The target is At1g02740, from Mesangiospermae: GSHFEEGERVLAKHSDCFYEAKVLKVEFKDNEWKYFVHYIGWNKSWDEWIRLDCLLKHSDENIEKQKEQGLKQQG

The starting nanobody, numbered sequentially along the chain: EVQLVESGGGLVQAGGSLRLSCVASGISIYFYAMAWYRQPPGNERDWVATIQGHHTDYADSVKGRFTVSRDNAKNTLYLQMNSLEPEDTATYYCWDSRNDIWGQGTLVTVSS

Predicted complex (target, then binder):
Amino acid sequence: GSHFEEGERVLAKHSDCFYEAKVLKVEFKDNEWKYFVHYIGWNKSWDEWIRLDCLLKHSDENIEKQKEQGLKQQG
Amino acid sequence: EVQLVESGGGLVQAGGSLRLSCVASGISIYFYAMAWYRQPPGNERDWVATIQGHHTDYADSVKGRFTVSRDNAKNTLYLQMNSLEPEDTATYYCWDSRNDIWGQGTLVTVSS
Repeated sequence: GSHFEEGERVLAKHSDCFYEAKVLKVEFKDNEWKYFVHYIGWNKSWDEWIRLDCLLKHSDENIEKQKEQGLKQQG
Repeated sequence: EVQLVESGGGLVQAGGSLRLSCVASGISIYFYAMAWYRQPPGNERDWVATIQGHHTDYADSVKGRFTVSRDNAKNTLYLQMNSLEPEDTATYYCWDSRNDIWGQGTLVTVSS
């Protein structure tokens, strides 16, 4: 089954960085799971289908890792 | 506790410029999406601009005139408003997506 469900808050990859997002739709197509996500706080026009390998669980551990990576890439 | 405090509003003539500030405490303004909204007199609150990491985005009505930015050292969000028009008159709010928290707002009045 799918690793992520509709309505679930996740971390989703956009342009090599992970952002908070919400899973809007889950689809199995072409022998893989695909997820339609909304990046929280972004315009809906950025909503997009992405693959499993671009998603992380919304956990304190993953969030802290992304905060650290984001600060390094900013500098 | 997360707090957002806007400032920099005032009365300006059409064609003028203002820079709004939003000082945040209790949250990192880099990692989470931060946004500016505005509420014109007697109207609903409208989205103006979003910033998160390297991502920025703007409402069509302000593209090319407004610029959102931040100073991570001061934990402060900015909105540079150029070529102001009377329809830009509104109370401007910053918004924290993580906690769904708003500041108290700063009034911008653009006279013709």

All structures and outcomes here are computed predictions, and none has been tested in the lab.

Q: What happens when Y32M+Q52V changes the binder's CDR1 and CDR2 together?

A: The pair is predicted to diminish binding sharply. In the parent, Y32 rests against the target's E20 and K67, while Q52 lies on its Y19 and hydrogen-bonds to its W42. Valine cannot make that bond and methionine has no ring, but the variant has no reliable pose, and neither mutation can be blamed individually.

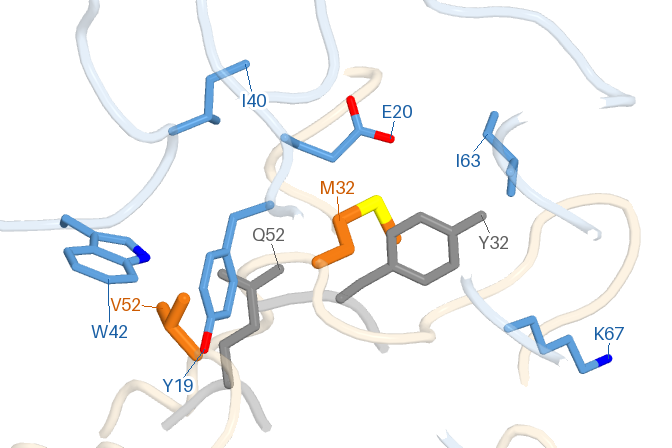
Q52V and Y32M near the target's Y19, E20, W42 and K67, with old side chains gray, new ones orange and target residues blue. Dashes in these pictures mark polar contacts in a single prediction; only those that persist from model to model count as bonds in the text.

Q: How does R98I, in CDR3, fare?

A: It is predicted to diminish binding. The binder's R98 sits near the target's R9, so removing one of two positive charges might seem helpful. Yet the isoleucine variant cannot be placed with confidence, and the contacts leave the loss unexplained.

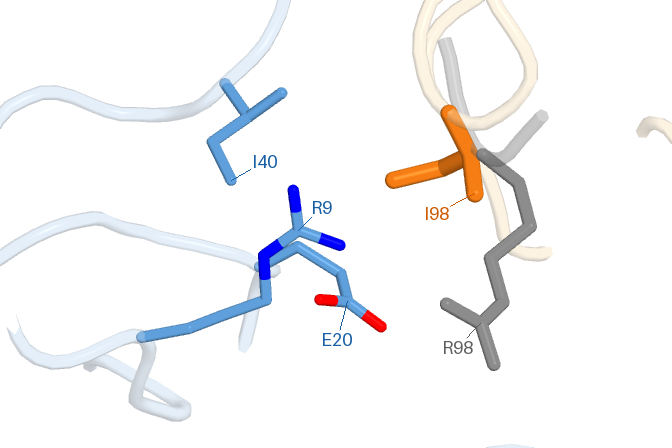
R98I beside the target's R9, E20 and I40.

Q: What does G53M do in CDR2?

A: This mutation is predicted to boost binding greatly. Glycine makes no consistent contact, whereas methionine settles against the target's Y19, and the binder's H55 now touches that ring too. A flexible, nonpolar side chain probably fills vacant space beside the tyrosine. The G53M design becomes the parent.

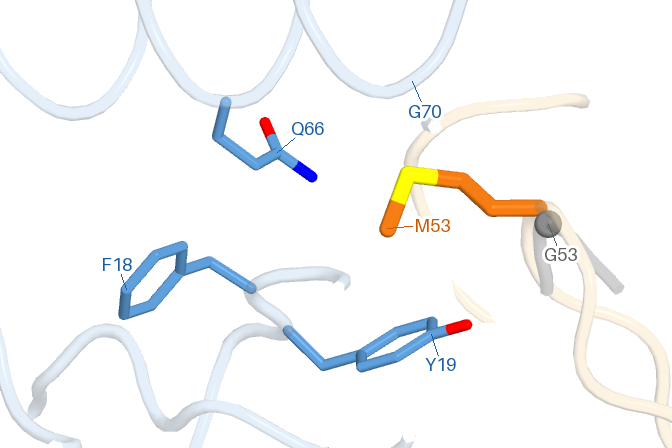
G53M with the target's F18, Y19, Q66 and G70.

Q: And H55L, two positions along the same loop?

A: Leucine is predicted to diminish binding. The binder's H55 touches three target aromatics, Y19, W42 and W46, and leucine keeps only the first two. Although the binder's A33, T50 and Q52 gain contact with W42, that apparently does not replace a flat ring reaching W46.

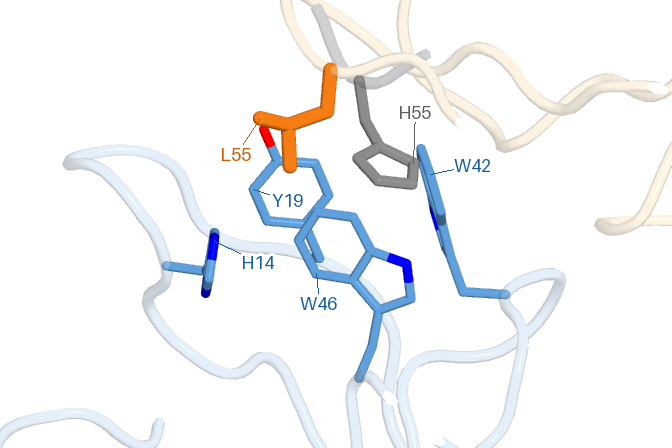
H55L among the target's H14, Y19, W42 and W46.

Q: What comes of lengthening a CDR2 acid with D57E?

A: The extra carbon is predicted to diminish binding substantially. The binder's D57 touches and hydrogen-bonds to the target's W46. Glutamate keeps the bond, leans on the target's W42 and N43, and adds a bond to the N43 backbone. More contacts need not mean a better fit, and the shorter acid may simply suit the spacing.

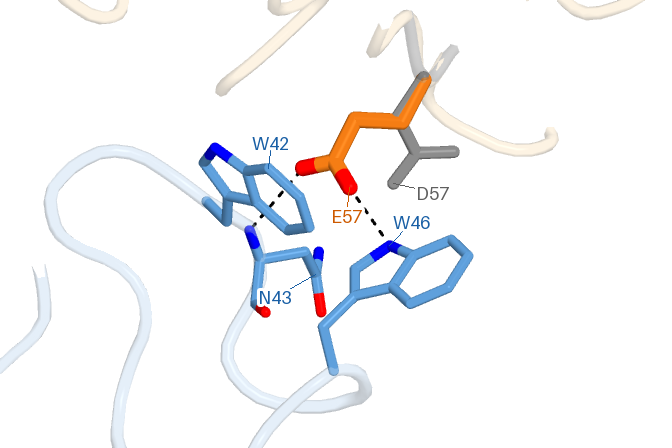
D57E next to the target's W42, N43 and W46.

Q: In CDR1, what is the effect of Y30N?

A: It is predicted to diminish binding. The binder's Y30 lies on the target's helix at G70 and hydrogen-bonds to its backbone, while asparagine only grazes the target's L71 and Q74. Glycine leaves a helix surface exposed, and a broad ring likely covers it better than a small amide.

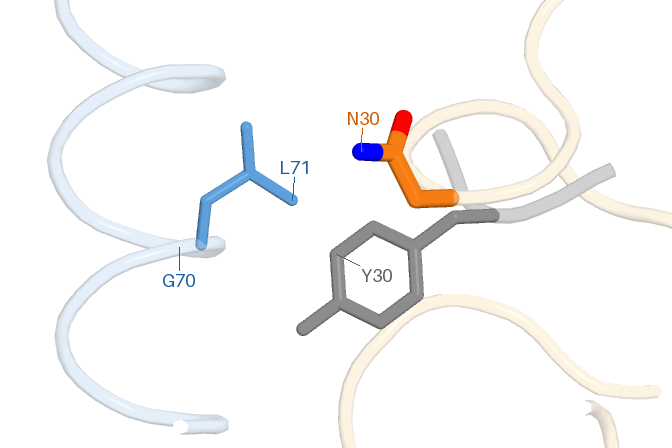
Y30N by the target's G70 and L71.

Q: What about Y30F+W95Y, which swaps aromatics in CDR1 and CDR3?

A: Together they are predicted to boost binding. F30 gives up tyrosine's hydrogen bond but covers both G70 and L71 of the target, and the binder's H54 now bonds to the G70 backbone. At position 95, tryptophan's contact with the target's G41 disappears, and tyrosine finds no steady replacement. Neither mutation is tested alone, so the credit stays with the pair, and both enter the parent.

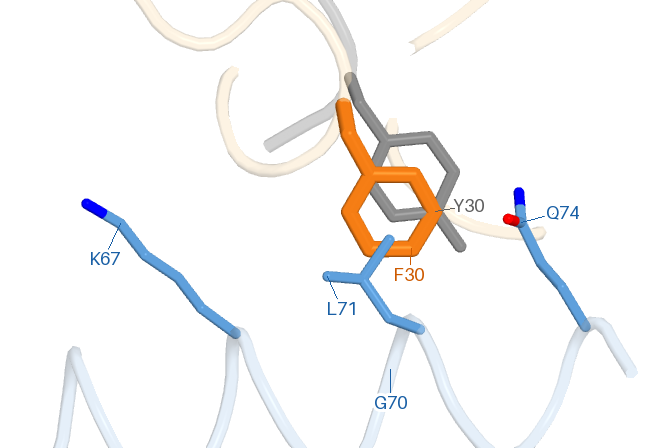
Y30F against the target's K67, G70, L71 and Q74.

Q: Does adding a charge to CDR1 with S28D matter?

A: Yes, the aspartate is predicted to boost binding. Serine has no lasting contact with the target, but D28 meets the target's K67 and forms a salt bridge. Pairing opposite charges at a previously idle position is the likely benefit. The parent now carries S28D as well.

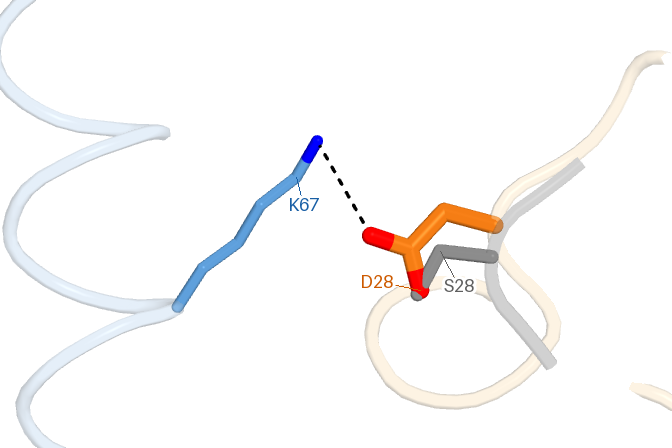
S28D and the target's K67.

Q: How does an aromatic do at position 57, with D57Y?

A: The ring is predicted to diminish binding severely. Tyrosine spreads over the target's W42, N43 and W46 and bonds to the N43 backbone, but loses aspartate's hydrogen bond to W46. Since glutamate keeps that bond and also fares badly, extra length is the more plausible shared problem.

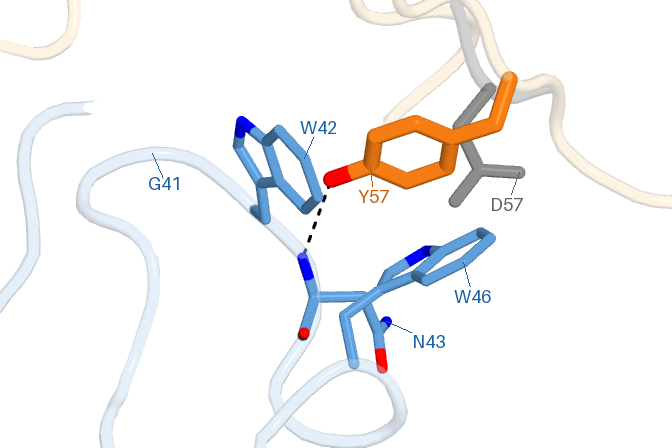
D57Y with the target's G41, W42, N43 and W46.

Q: What follows from S97L in CDR3?

A: The mutation is predicted to diminish binding. Serine only brushes the target's G41, whereas leucine presses on both I40 and G41. Meanwhile the binder's R98 loses its contact with the target's E20, so the added bulk may shift a useful neighbor.

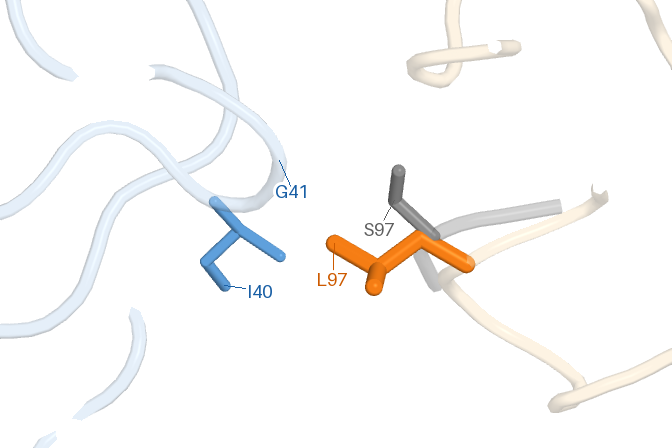
S97L near the target's I40 and G41.

Q: What if A33F+T50Q enlarges two small residues, in CDR1 and CDR2?

A: This combination is predicted to diminish binding by a wide margin. A33 sits on the target's G41, which T50 just skims. F33 extends to the target's W42, Q50 makes only glancing contact with G41, W42 and N43, and the binder's R98 again leaves the target's E20. Crowding against this target loop is plausible, though the two effects cannot be separated.

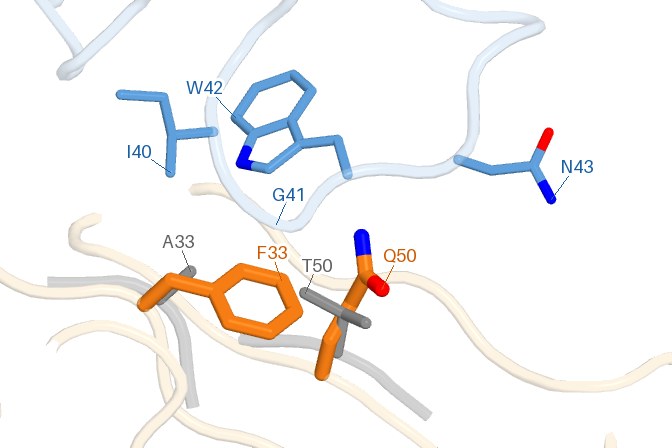
A33F and T50Q along the target's I40, G41, W42 and N43.

Q: Back in CDR2, how does H55R compare with the parent?

A: Arginine is predicted to diminish binding steeply. Like leucine, it keeps the target's Y19 and W42 but misses W46, and this time the binder's D57 also loses its hydrogen bond to W46. The binder's F31 gains contact with the target's L11, and T50 and Q52 with W42, yet these seem a poor trade for both links to W46.

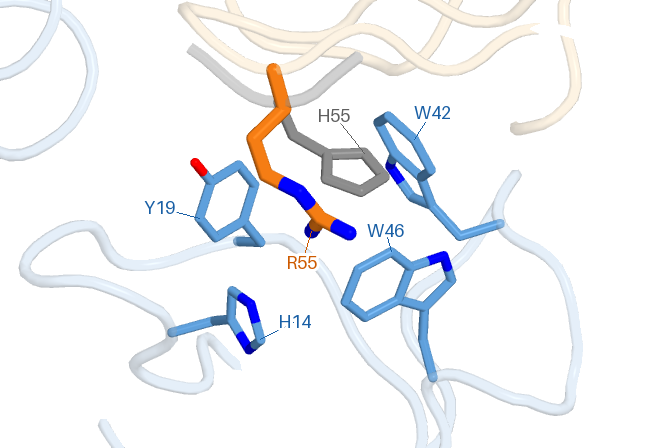
H55R amid the target's H14, Y19, W42 and W46.

Q: Where does M53W, also in CDR2, lead?

A: It is predicted to diminish binding heavily. Tryptophan retains methionine's contact with the target's Y19 and reaches the helix at Q66, K67 and G70. However, the binder's H54 loses both its bond to the G70 backbone and its contact with the target's Q73, and H55 comes off Y19. The space seems to accept a slender chain, while a rigid double ring displaces its neighbors.

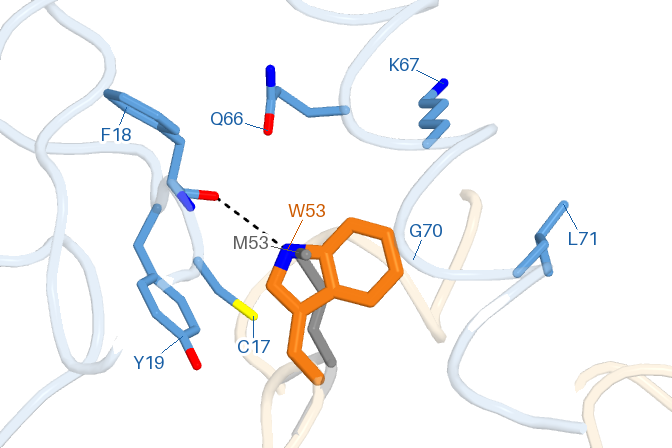
M53W between the target's Y19 and its Q66, K67 and G70.

Q: What is the result of F30H+S97R, spanning CDR1 and CDR3?

A: The two are predicted to diminish binding drastically. In the parent, F30 covers the target's G70 and L71, and S97 lightly touches its G41. Histidine is more polar than phenylalanine and arginine much larger than serine, but no dependable pose emerges to show whether either difference is responsible.

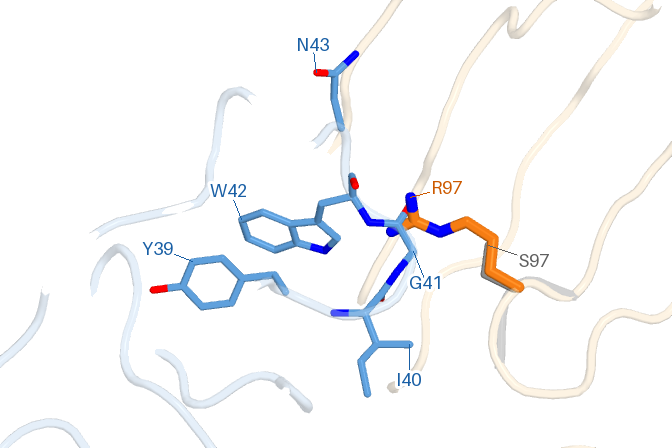
S97R, overlaid on the earlier design's pose, near the target's I40, G41 and W42.

Q: What does F31L change in CDR1?

A: Predicted binding stays about the same. F31 lies along the target's I63, Q66 and K67, and leucine keeps the latter two. The binder's M53 picks up Q66, while its Y32 loses the target's E20. A ring appears optional here, but the parent keeps F31.

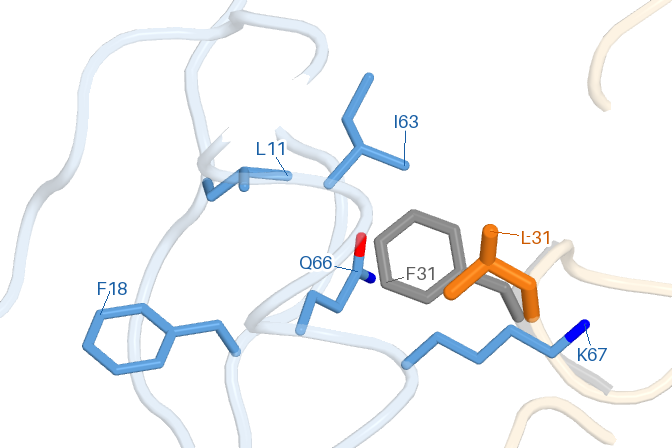
F31L facing the target's I63, Q66 and K67.

Q: And F31Y at the same position?

A: Tyrosine is predicted to diminish binding. It touches the same target residues as phenylalanine, I63, Q66 and K67, so the contacts offer no explanation. One possibility is that its hydroxyl is poorly accommodated where two nonpolar side chains both fit.

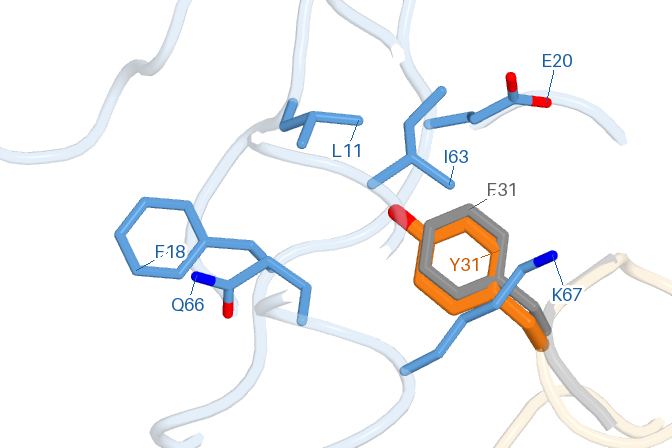
F31Y alongside the target's L11, F18, I63, Q66 and K67.

Q: How does F30I play out, one residue earlier?

A: It is predicted to diminish binding strongly. Where phenylalanine lies firmly on the target's G70 and L71, isoleucine only skims those two and Q74. The binder's D28 loses its salt bridge to K67, and H54 its bond to the G70 backbone, though H54 and the framework's N72 gain bonds to the target's Q73 and Q74, respectively. Being nonpolar seems insufficient without a flat shape.

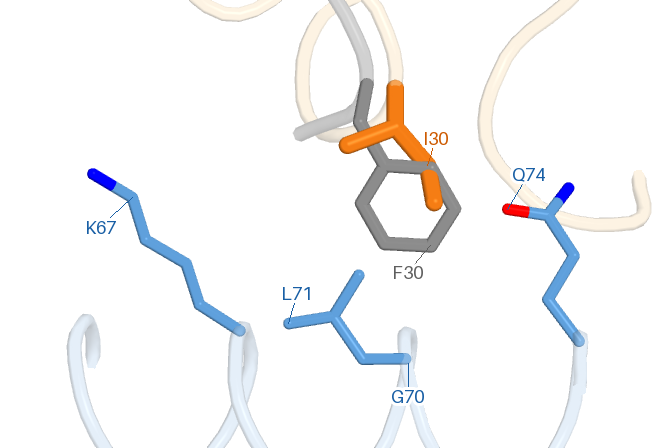
F30I beside the target's K67, G70, L71 and Q74.

Q: What happens with H55F in CDR2?

A: Binding is predicted to be essentially unchanged. Phenylalanine preserves histidine's contacts with the target's Y19, W42 and W46. Set beside leucine and arginine, this suggests that a flat ring matters more than histidine's nitrogens. The parent keeps H55.

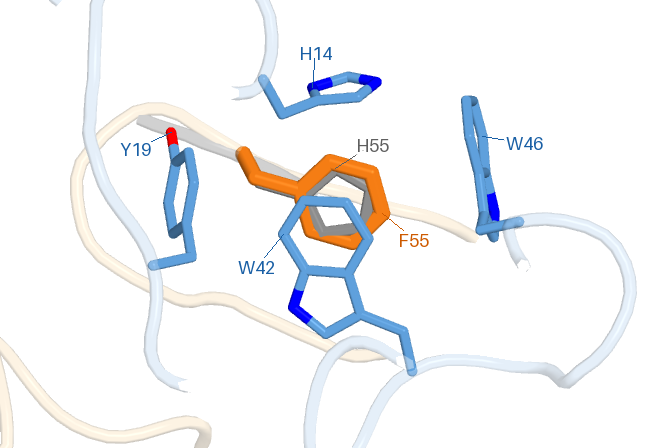
H55F with the target's H14, Y19, W42 and W46.

The best design overall carries S28D+Y30F+G53M+W95Y. It has a confidently modelled interface and is predicted to bind far better than the starting nanobody.

Its sequence is: EVQLVESGGGLVQAGGSLRLSCVASGIDIFFYAMAWYRQPPGNERDWVATIQMHHTDYADSVKGRFTVSRDNAKNTLYLQMNSLEPEDTATYYCYDSRNDIWGQGTLVTVSS

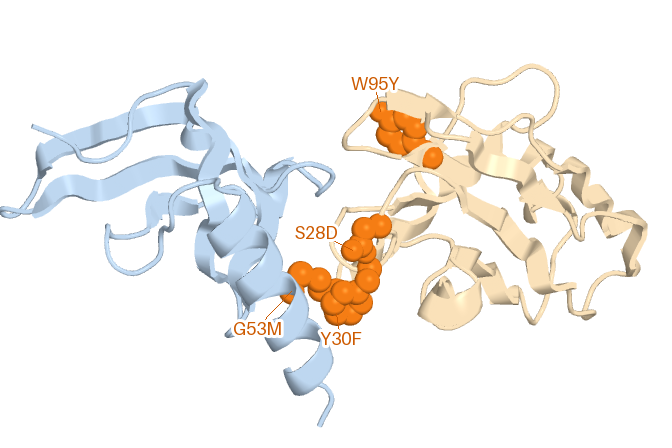
The final complex, with the target pale blue, the binder pale orange and the side chains that differ from the start as orange spheres.

So what does this target want? At its aromatic patch of Y19, W42 and W46, the predictions favor a flexible, nonpolar methionine at binder position 53, a histidine or phenylalanine ring at 55, and a short aspartate at 57 that hydrogen-bonds to W46. The binder's Q52 also bonds to this patch, though its role is never tested alone.

Along the target's helix, they favor aspartate at binder position 28 to pair with K67, a large flat ring at 30 over G70, and phenylalanine or leucine at 31. Phenylalanine at 30 is supported in combination with Y95, and leaves the binder's H54 bonded to the G70 backbone. Facing the target's loop around G41, the small binder residues A33, T50 and S97 look best left alone, although the evidence for the first two comes from a paired mutation. R98 is also worth keeping: despite lying near the target's R9, it forms a salt bridge with E20 in the final model.

The predictions argue against longer side chains at binder position 57, tryptophan at 53, leucine or arginine at 55, asparagine or isoleucine at 30, and tyrosine at 31. Added bulk often touches more of this target yet scores worse, so a new side chain is most promising where it fills an empty spot and leaves its neighbors' contacts intact.